# Mutating a minibinder against a universal stress protein

The target was a universal stress protein from Burkholderiaceae.

Target sequence: MYRKILVALDGSRLSLRAMDEAIQIAKLTHAHVHGVYVLDRAPAFPYTCHYDMAQLEAAFSHLGHASLDEATRALAVAGVDADTELIETKSMTEDIAACLQRCVKRYKPDLVVMGTHGRRGMRRSVFGSVAEQFVRGSTCPVLLVRAKRGKS

Starting binder sequence: MDLIEIVAALLRRRSDPDDDDVLTLVIRQPNLSLADAERRVAAVKVENGVDAEAEEFDGGVIIKRRKAS

Every structure and binding outcome described here came from prediction, with nothing measured in the laboratory.

## K64→A

The K64→A mutant was predicted to bind more weakly than the starting design, which remained the parent, meaning the best design so far. Neither lysine nor alanine at this third-strand position held a steady contact with the target. Elsewhere, binder D21 traded a hydrogen bond involving target R146 for a salt bridge with R17, but the contacts offered no clear explanation.

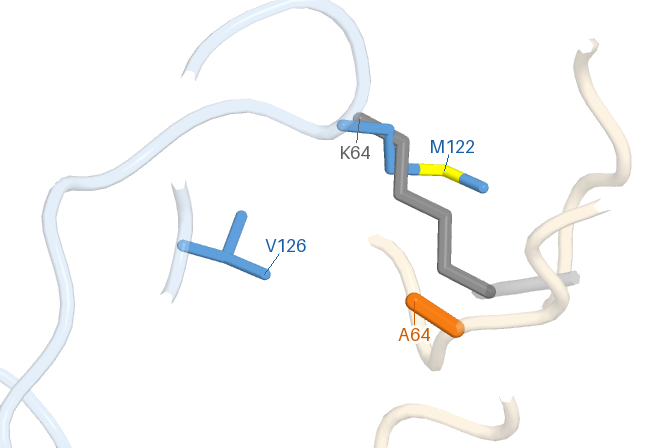
K64→A near target M122 and V126, with the old side chain in gray, the new one in orange and target residues in blue. These views use one predicted model apiece and draw its polar contacts as dashes; some don't hold up in repeat predictions, and the text doesn't count them.

## R28→P

With R28→P, the modelled interaction got stronger, and this mutant became the parent. The arginine, in the binder's first strand, had only grazed target V135, R136 and S138. Proline packed against the target loop formed by T139, C140 and P141. Its compact, rigid ring probably fitted that loop better than a long, charged side chain.

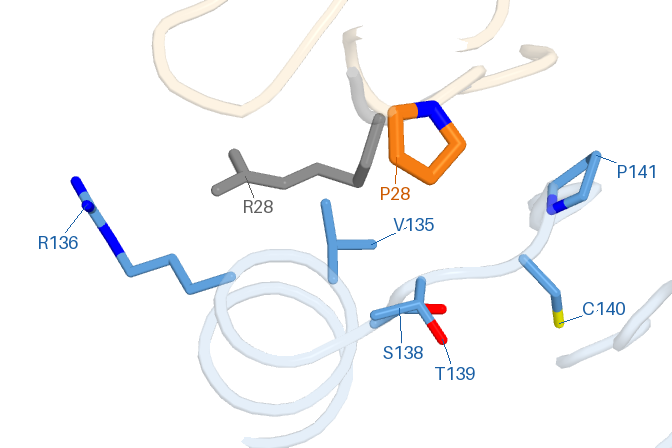
R28→P beside target V135, R136 and S138 through P141.

## D2→S + D21→V + T24→I

Combining D2→S, D21→V and T24→I left predicted binding about the same, so the parent stayed. In the first strand, V21 packed on target R17, V145 and R146, where aspartate had made only glancing contact. I24 kept threonine's backbone hydrogen bond to target L144 and added packing on R146. Binder residue 2 merely brushed target Y2 in either form. The extra packing brought no net benefit in this combination.

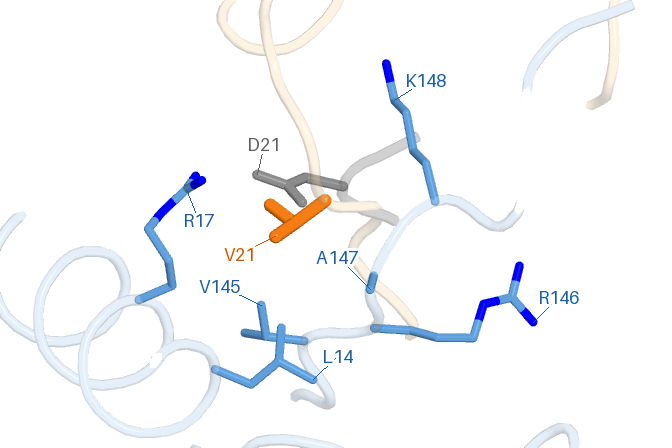
D21→V among target L14, R17 and V145 through K148.

## D19→Q + L23→Y + P28→A

The D19→Q + L23→Y + P28→A mutant was expected to be a far weaker binder and was discarded. Leucine 23 had rested on target E21 and V145, whereas the larger tyrosine lay against L14, R17 and V145. A28 left the target's T139–P141 loop for V135 and V142, and Q19 lost a faint contact with K148.

The binder shifted, breaking the backbone hydrogen bonds from its V22, T24 and V26 to target R146, L144 and V142. Disruption of this strand pairing plausibly explained the loss, though no single mutation could be blamed.

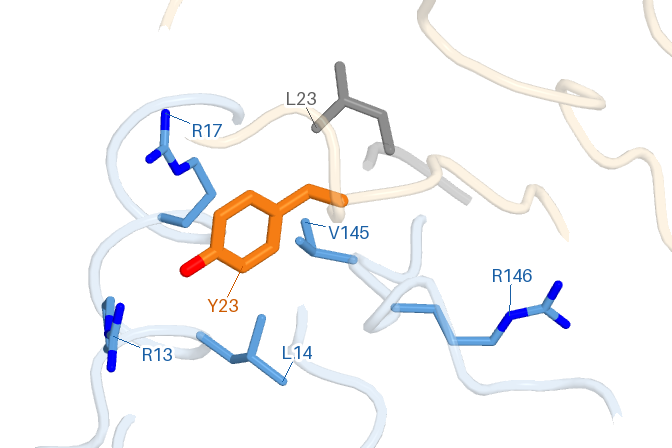
L23→Y near target L14, R17 and V145, with the old binder laid onto the new pose.

## R13→K + D20→M + K67→R

Predicted binding hardly changed with R13→K + D20→M + K67→R, and the parent was retained. In the binder's helix, K13 lost a marginal contact with target Q24. Methionine at loop position 20 gave up aspartate's contacts with target K148 and R149, while R67 brought a positive charge near target R146. A new salt bridge from binder D16 to K148 may have offset these changes.

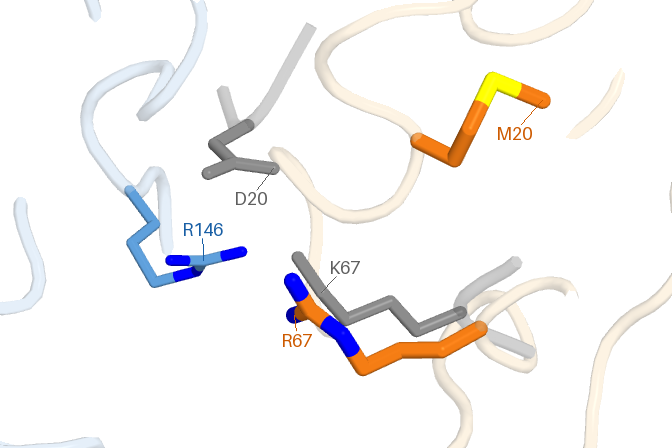
D20→M and K67→R with target R146, the old binder laid onto the new pose.

## D2→N + L3→R + L23→V

The modelled interaction became much weaker with D2→N + L3→R + L23→V, which were all dropped. Leucine 3, in the binder's helix, had packed on target Y2, L111 and P141, and arginine kept only P141. The shorter V23 retained target E21 but touched L143 in place of V145, while N2 lost a slight contact with Y2. A charge on a hydrophobic patch was a likely cost, although shortening residue 23 could also have mattered.

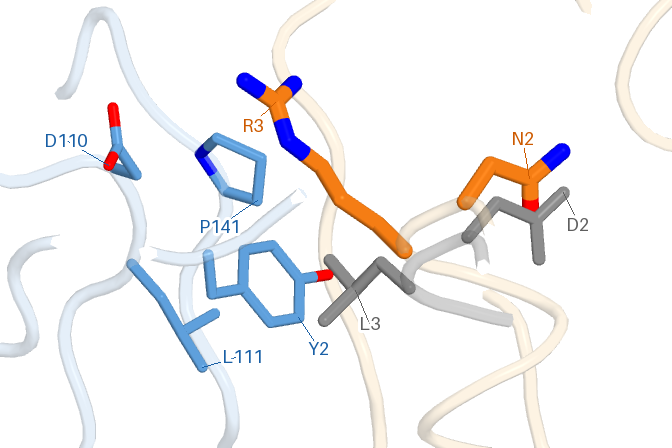
L3→R and D2→N near target Y2, D110, L111 and P141.

## D20→G + D21→V + L25→M

The D20→G + D21→V + L25→M mutant was predicted to bind about as tightly as the parent and did not replace it. G20 made a backbone hydrogen bond with target K148, which required no side chain, and V21 packed on R17 and V145. In the first strand, M25 preserved leucine's contact with target L143 and reached L111, which binder L3 no longer touched. One hydrophobic side chain appeared able to stand in for another.

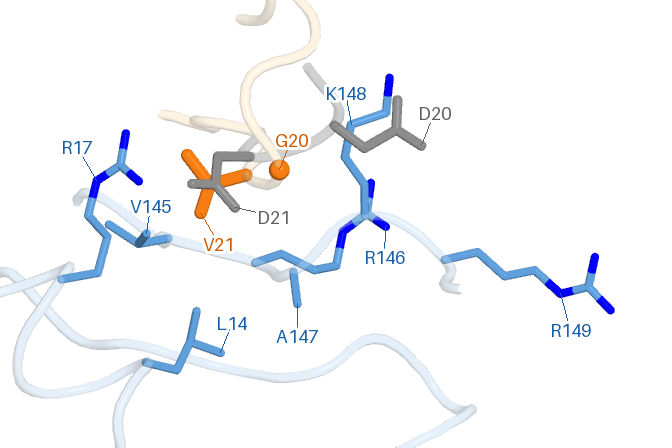
D21→V and D20→G near target R17 and V145 through R149.

## T24→I + F57→Y + G60→H

Predicted binding was stronger with T24→I + F57→Y + G60→H, and all three passed into the new parent. I24 again added packing on target R146 while keeping its backbone bond to L144. In the second strand, Y57 retained phenylalanine's contact with target F127 but not with V135. In the third, H60 packed on V135 and hydrogen-bonded to its backbone, where glycine had made no steady contact. Binder N31 also gained a hydrogen bond to the backbone of target T139.

Histidine's mix of a flat ring and polar nitrogens seemed suited to its site, but the contributions were not separated.

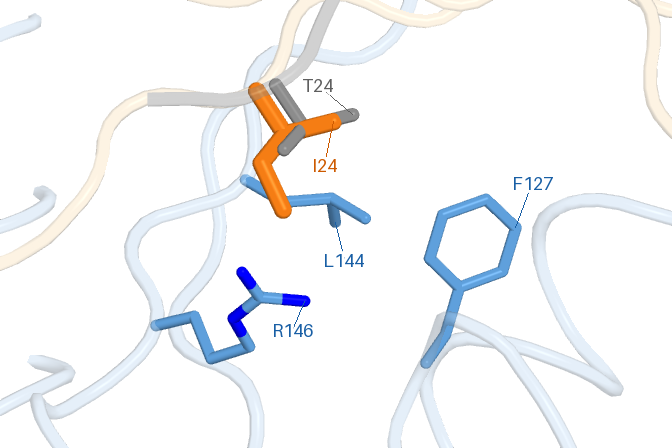
T24→I beside target F127, L144 and R146.

## L10→I + P17→Y + D21→V

The L10→I + P17→Y + D21→V mutant was expected to be a stronger binder and became the next parent. In the helix, I10 kept leucine's contacts with target Q24 and I25 and added L28. V21 exchanged aspartate's salt bridges with target R13 and R17 for packing on R17, V145 and R146, a reminder that arginine offers a nonpolar stem as well as a charge.

Y17 lost proline's backbone hydrogen bond with target K148 and only skimmed K148 and K151, but neighboring binder residues D16 and D19 formed new bonds to K148. Since D21→V had appeared in two neutral mutants, the gain may have depended on the accompanying mutations or the changed parent.

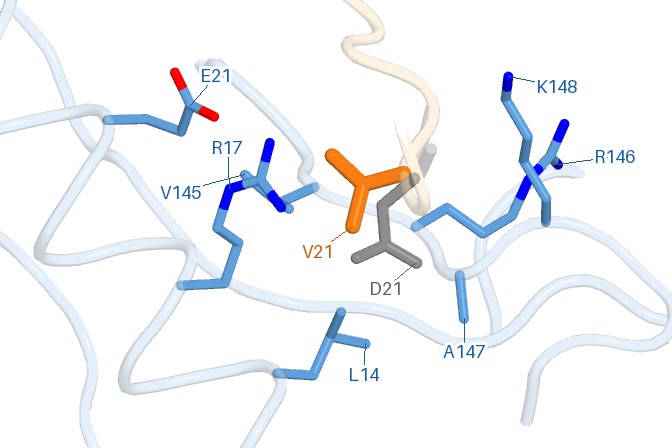
D21→V near target R17, E21, V145 and R146.

## I6→V + E56→P + A68→P

With I6→V + E56→P + A68→P, the modelled interaction was essentially unchanged, and the parent stood. The smaller V6 held on to target I25 and T29 and exchanged Y2 for L28, so the binder's helix still presented a nonpolar face. Position 56 in the second strand and position 68 in the tail had no steady target contact before or after.

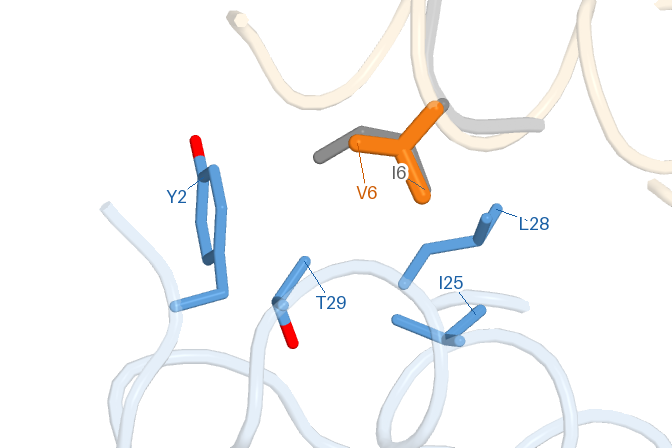
I6→V among target Y2, I25, L28 and T29.

## L3→E + E56→P + S69→N

The L3→E + E56→P + S69→N mutant was predicted to bind far more weakly and was rejected. Glutamate lost leucine's packing on target L111 and P141 and only brushed Y2. Farther along the helix, binder I6 lost target I25, and I10 lost Q24. Neither P56 nor N69 engaged the target, which pointed toward position 3. As with arginine, a charged side chain seemed poorly matched to this hydrophobic patch.

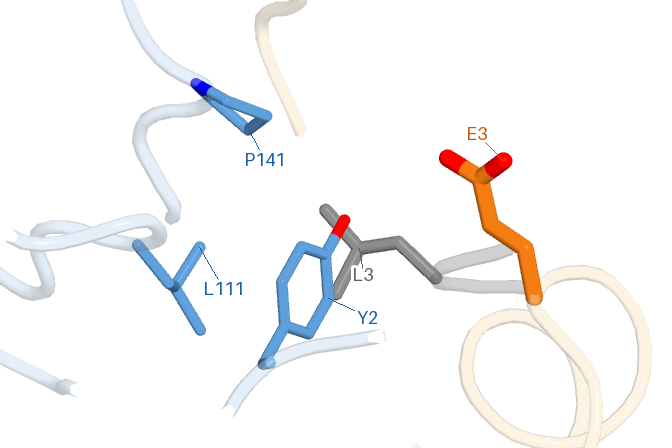
L3→E facing target Y2, L111 and P141.

## L3→M + A9→G + L25→G

Predicted binding was weaker with L3→M + A9→G + L25→G, so the parent was kept. M3 packed on target L143 instead of leucine's three partners. G25 lacked the side chain that had covered L143, and G9 lost a light touch on target L28. Binder I6 and I10 also lost contacts with the target helix. The glycines may have loosened the binder's helix and strand, and even uncharged methionine did not reproduce leucine's fit in this combination.

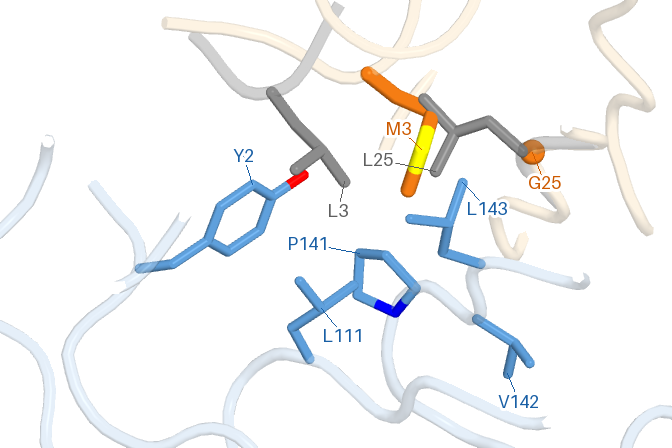
L3→M and L25→G near target Y2, L111 and P141 through L143.

## I10→H

On its own, I10→H made the modelled interaction weaker and was not carried forward. Histidine kept the contacts with target Q24 and I25 and gained a hydrogen bond to E21, but it lost L28, and binder I6 lost target I25. The new polar bond apparently did not repay the loss of aliphatic packing between the helices.

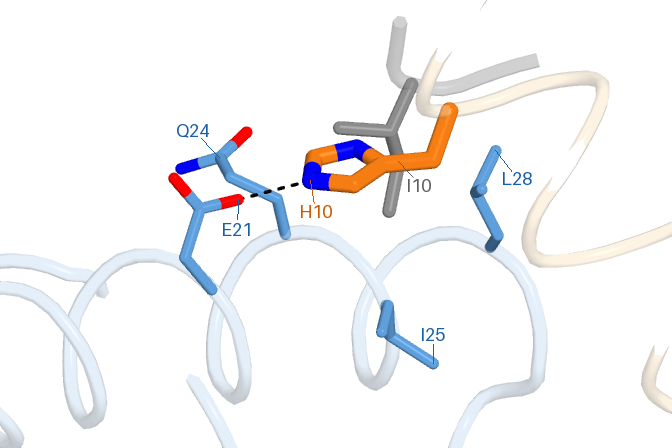
I10→H against target E21, Q24, I25 and L28.

## N31→Q

The N31→Q mutant was expected to be an equally good binder, leaving the parent in place. Glutamine preserved this loop residue's hydrogen bond to the backbone of target T139 and added packing on P141, while binder V26 lost target F127 and Y57 lost V126. Either amide length seemed to serve.

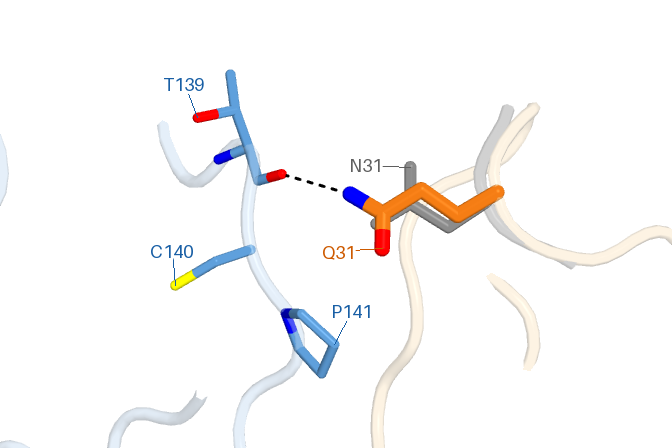
N31→Q beside target T139, C140 and P141.

## S69→N

S69→N made no appreciable difference to predicted binding and was not adopted. Neither residue at the binder's C terminus made a steady target contact. With E56→P also tolerated in another mutant, this strengthened the inference that L3→E had caused the large loss when the three were combined.

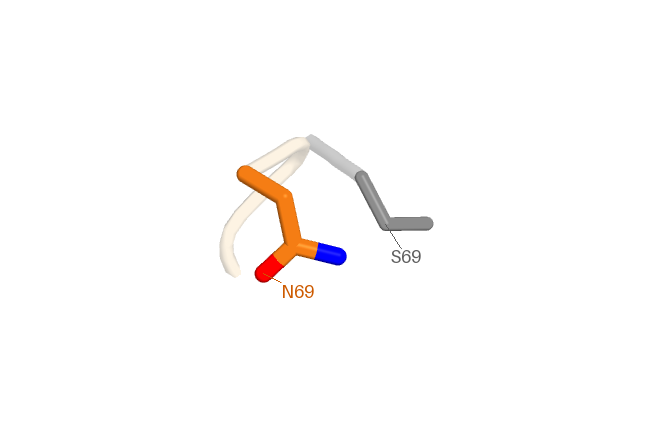
S69→N, with no target residue close enough to be drawn.

## I6→V

With I6→V alone, predicted binding stayed about level, and the parent kept its isoleucine. Valine retained target I25 and T29 but no longer reached Y2. The contact with Y2 therefore appeared dispensable at this helix position.

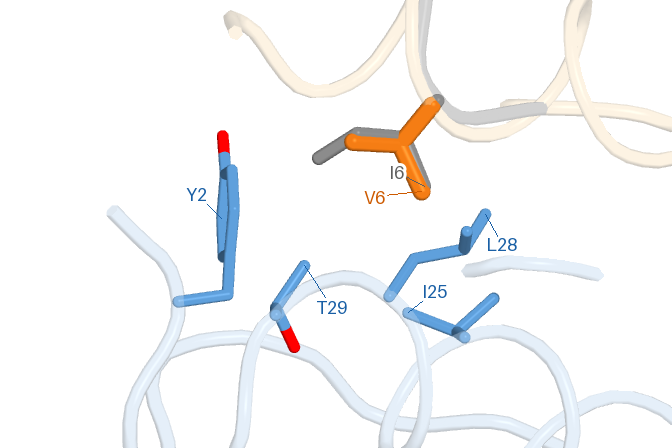
I6→V near target Y2, I25, L28 and T29.

## D20→E + P28→L + I62→V

The D20→E + P28→L + I62→V mutant was expected to be a much weaker binder and was set aside. E20 kept the backbone bond to target K148 but lost aspartate's salt bridge with R17. L28 only grazed target S138 and T139, where proline had packed on T139 and C140. In the third strand, the shorter V62 lost target F127.

Position 20 had tolerated methionine and glycine in an earlier parent, making the other two mutations likelier causes, though neither was tested alone.

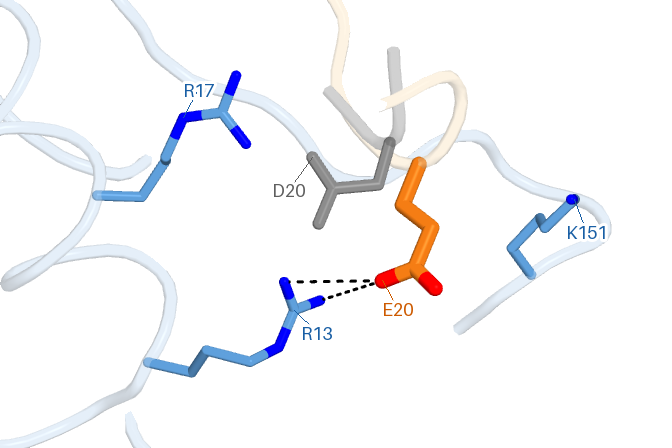
D20→E near target R13, R17 and K151.

## M1→P

The M1→P mutant was predicted to bind much as the parent did and was not kept. The binder's first residue had no steady target contact in either form. Binder V26 lost target F127 and Y57 lost V126, again without evident cost.

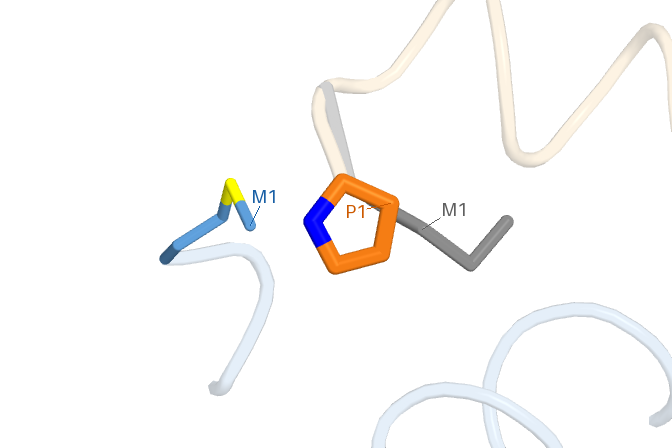
Binder M1→P near target M1.

## What the target wants from a binder

The best design carried L10→I + P17→Y + D21→V + T24→I + R28→P + F57→Y + G60→H. It was predicted to bind far more tightly than the starting design, with a confidently modelled interface.

Final binder sequence: MDLIEIVAAILRRRSDYDDDVVLILVIPQPNLSLADAERRVAAVKVENGVDAEAEEYDGHVIIKRRKAS

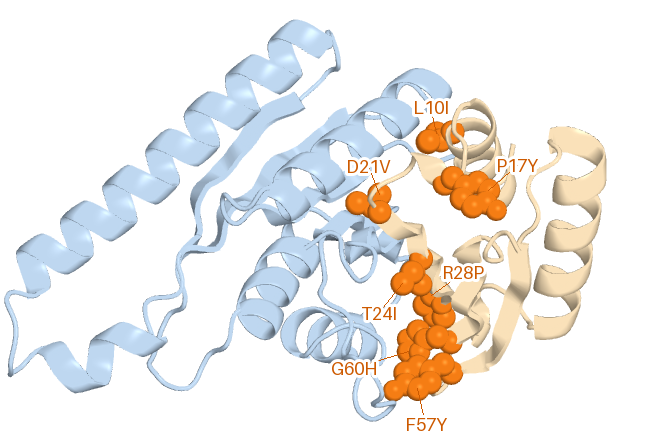
The final complex, with the target in pale blue, the binder in pale orange and side chains that differ from the start as orange spheres.

The predictions favored a binder strand paired with the target's, through backbone hydrogen bonds from binder positions 22, 24 and 26 to target R146, L144 and V142. Along this strand they favored leucine at 23, a sizeable hydrophobic residue at 25 over target L143, and proline at 28 against the loop at T139 and C140. Proline was the only improvement traced to a single mutation.

On the binder's helix, they favored aliphatic side chains: leucine at 3 against target Y2, L111 and P141, isoleucine or valine at 6 against I25 and T29, and isoleucine at 10 against Q24, I25 and L28.

Evidence for the remaining positions came mainly from combinations. Binder V21 and I24 packed on target R146, while Y57, H60 and I62 covered the surface around F127 and V135. Aspartates in the binder's 16–20 loop complemented target R17 and K148, whereas the chain ends tolerated change.

The predictions argued against a charge at binder position 3, histidine at 10, alanine at 64 and any change that disturbed the strand pairing. Less certainly, they disfavored resizing L23, replacing P28, shortening I62 or introducing glycine at 9 and 25.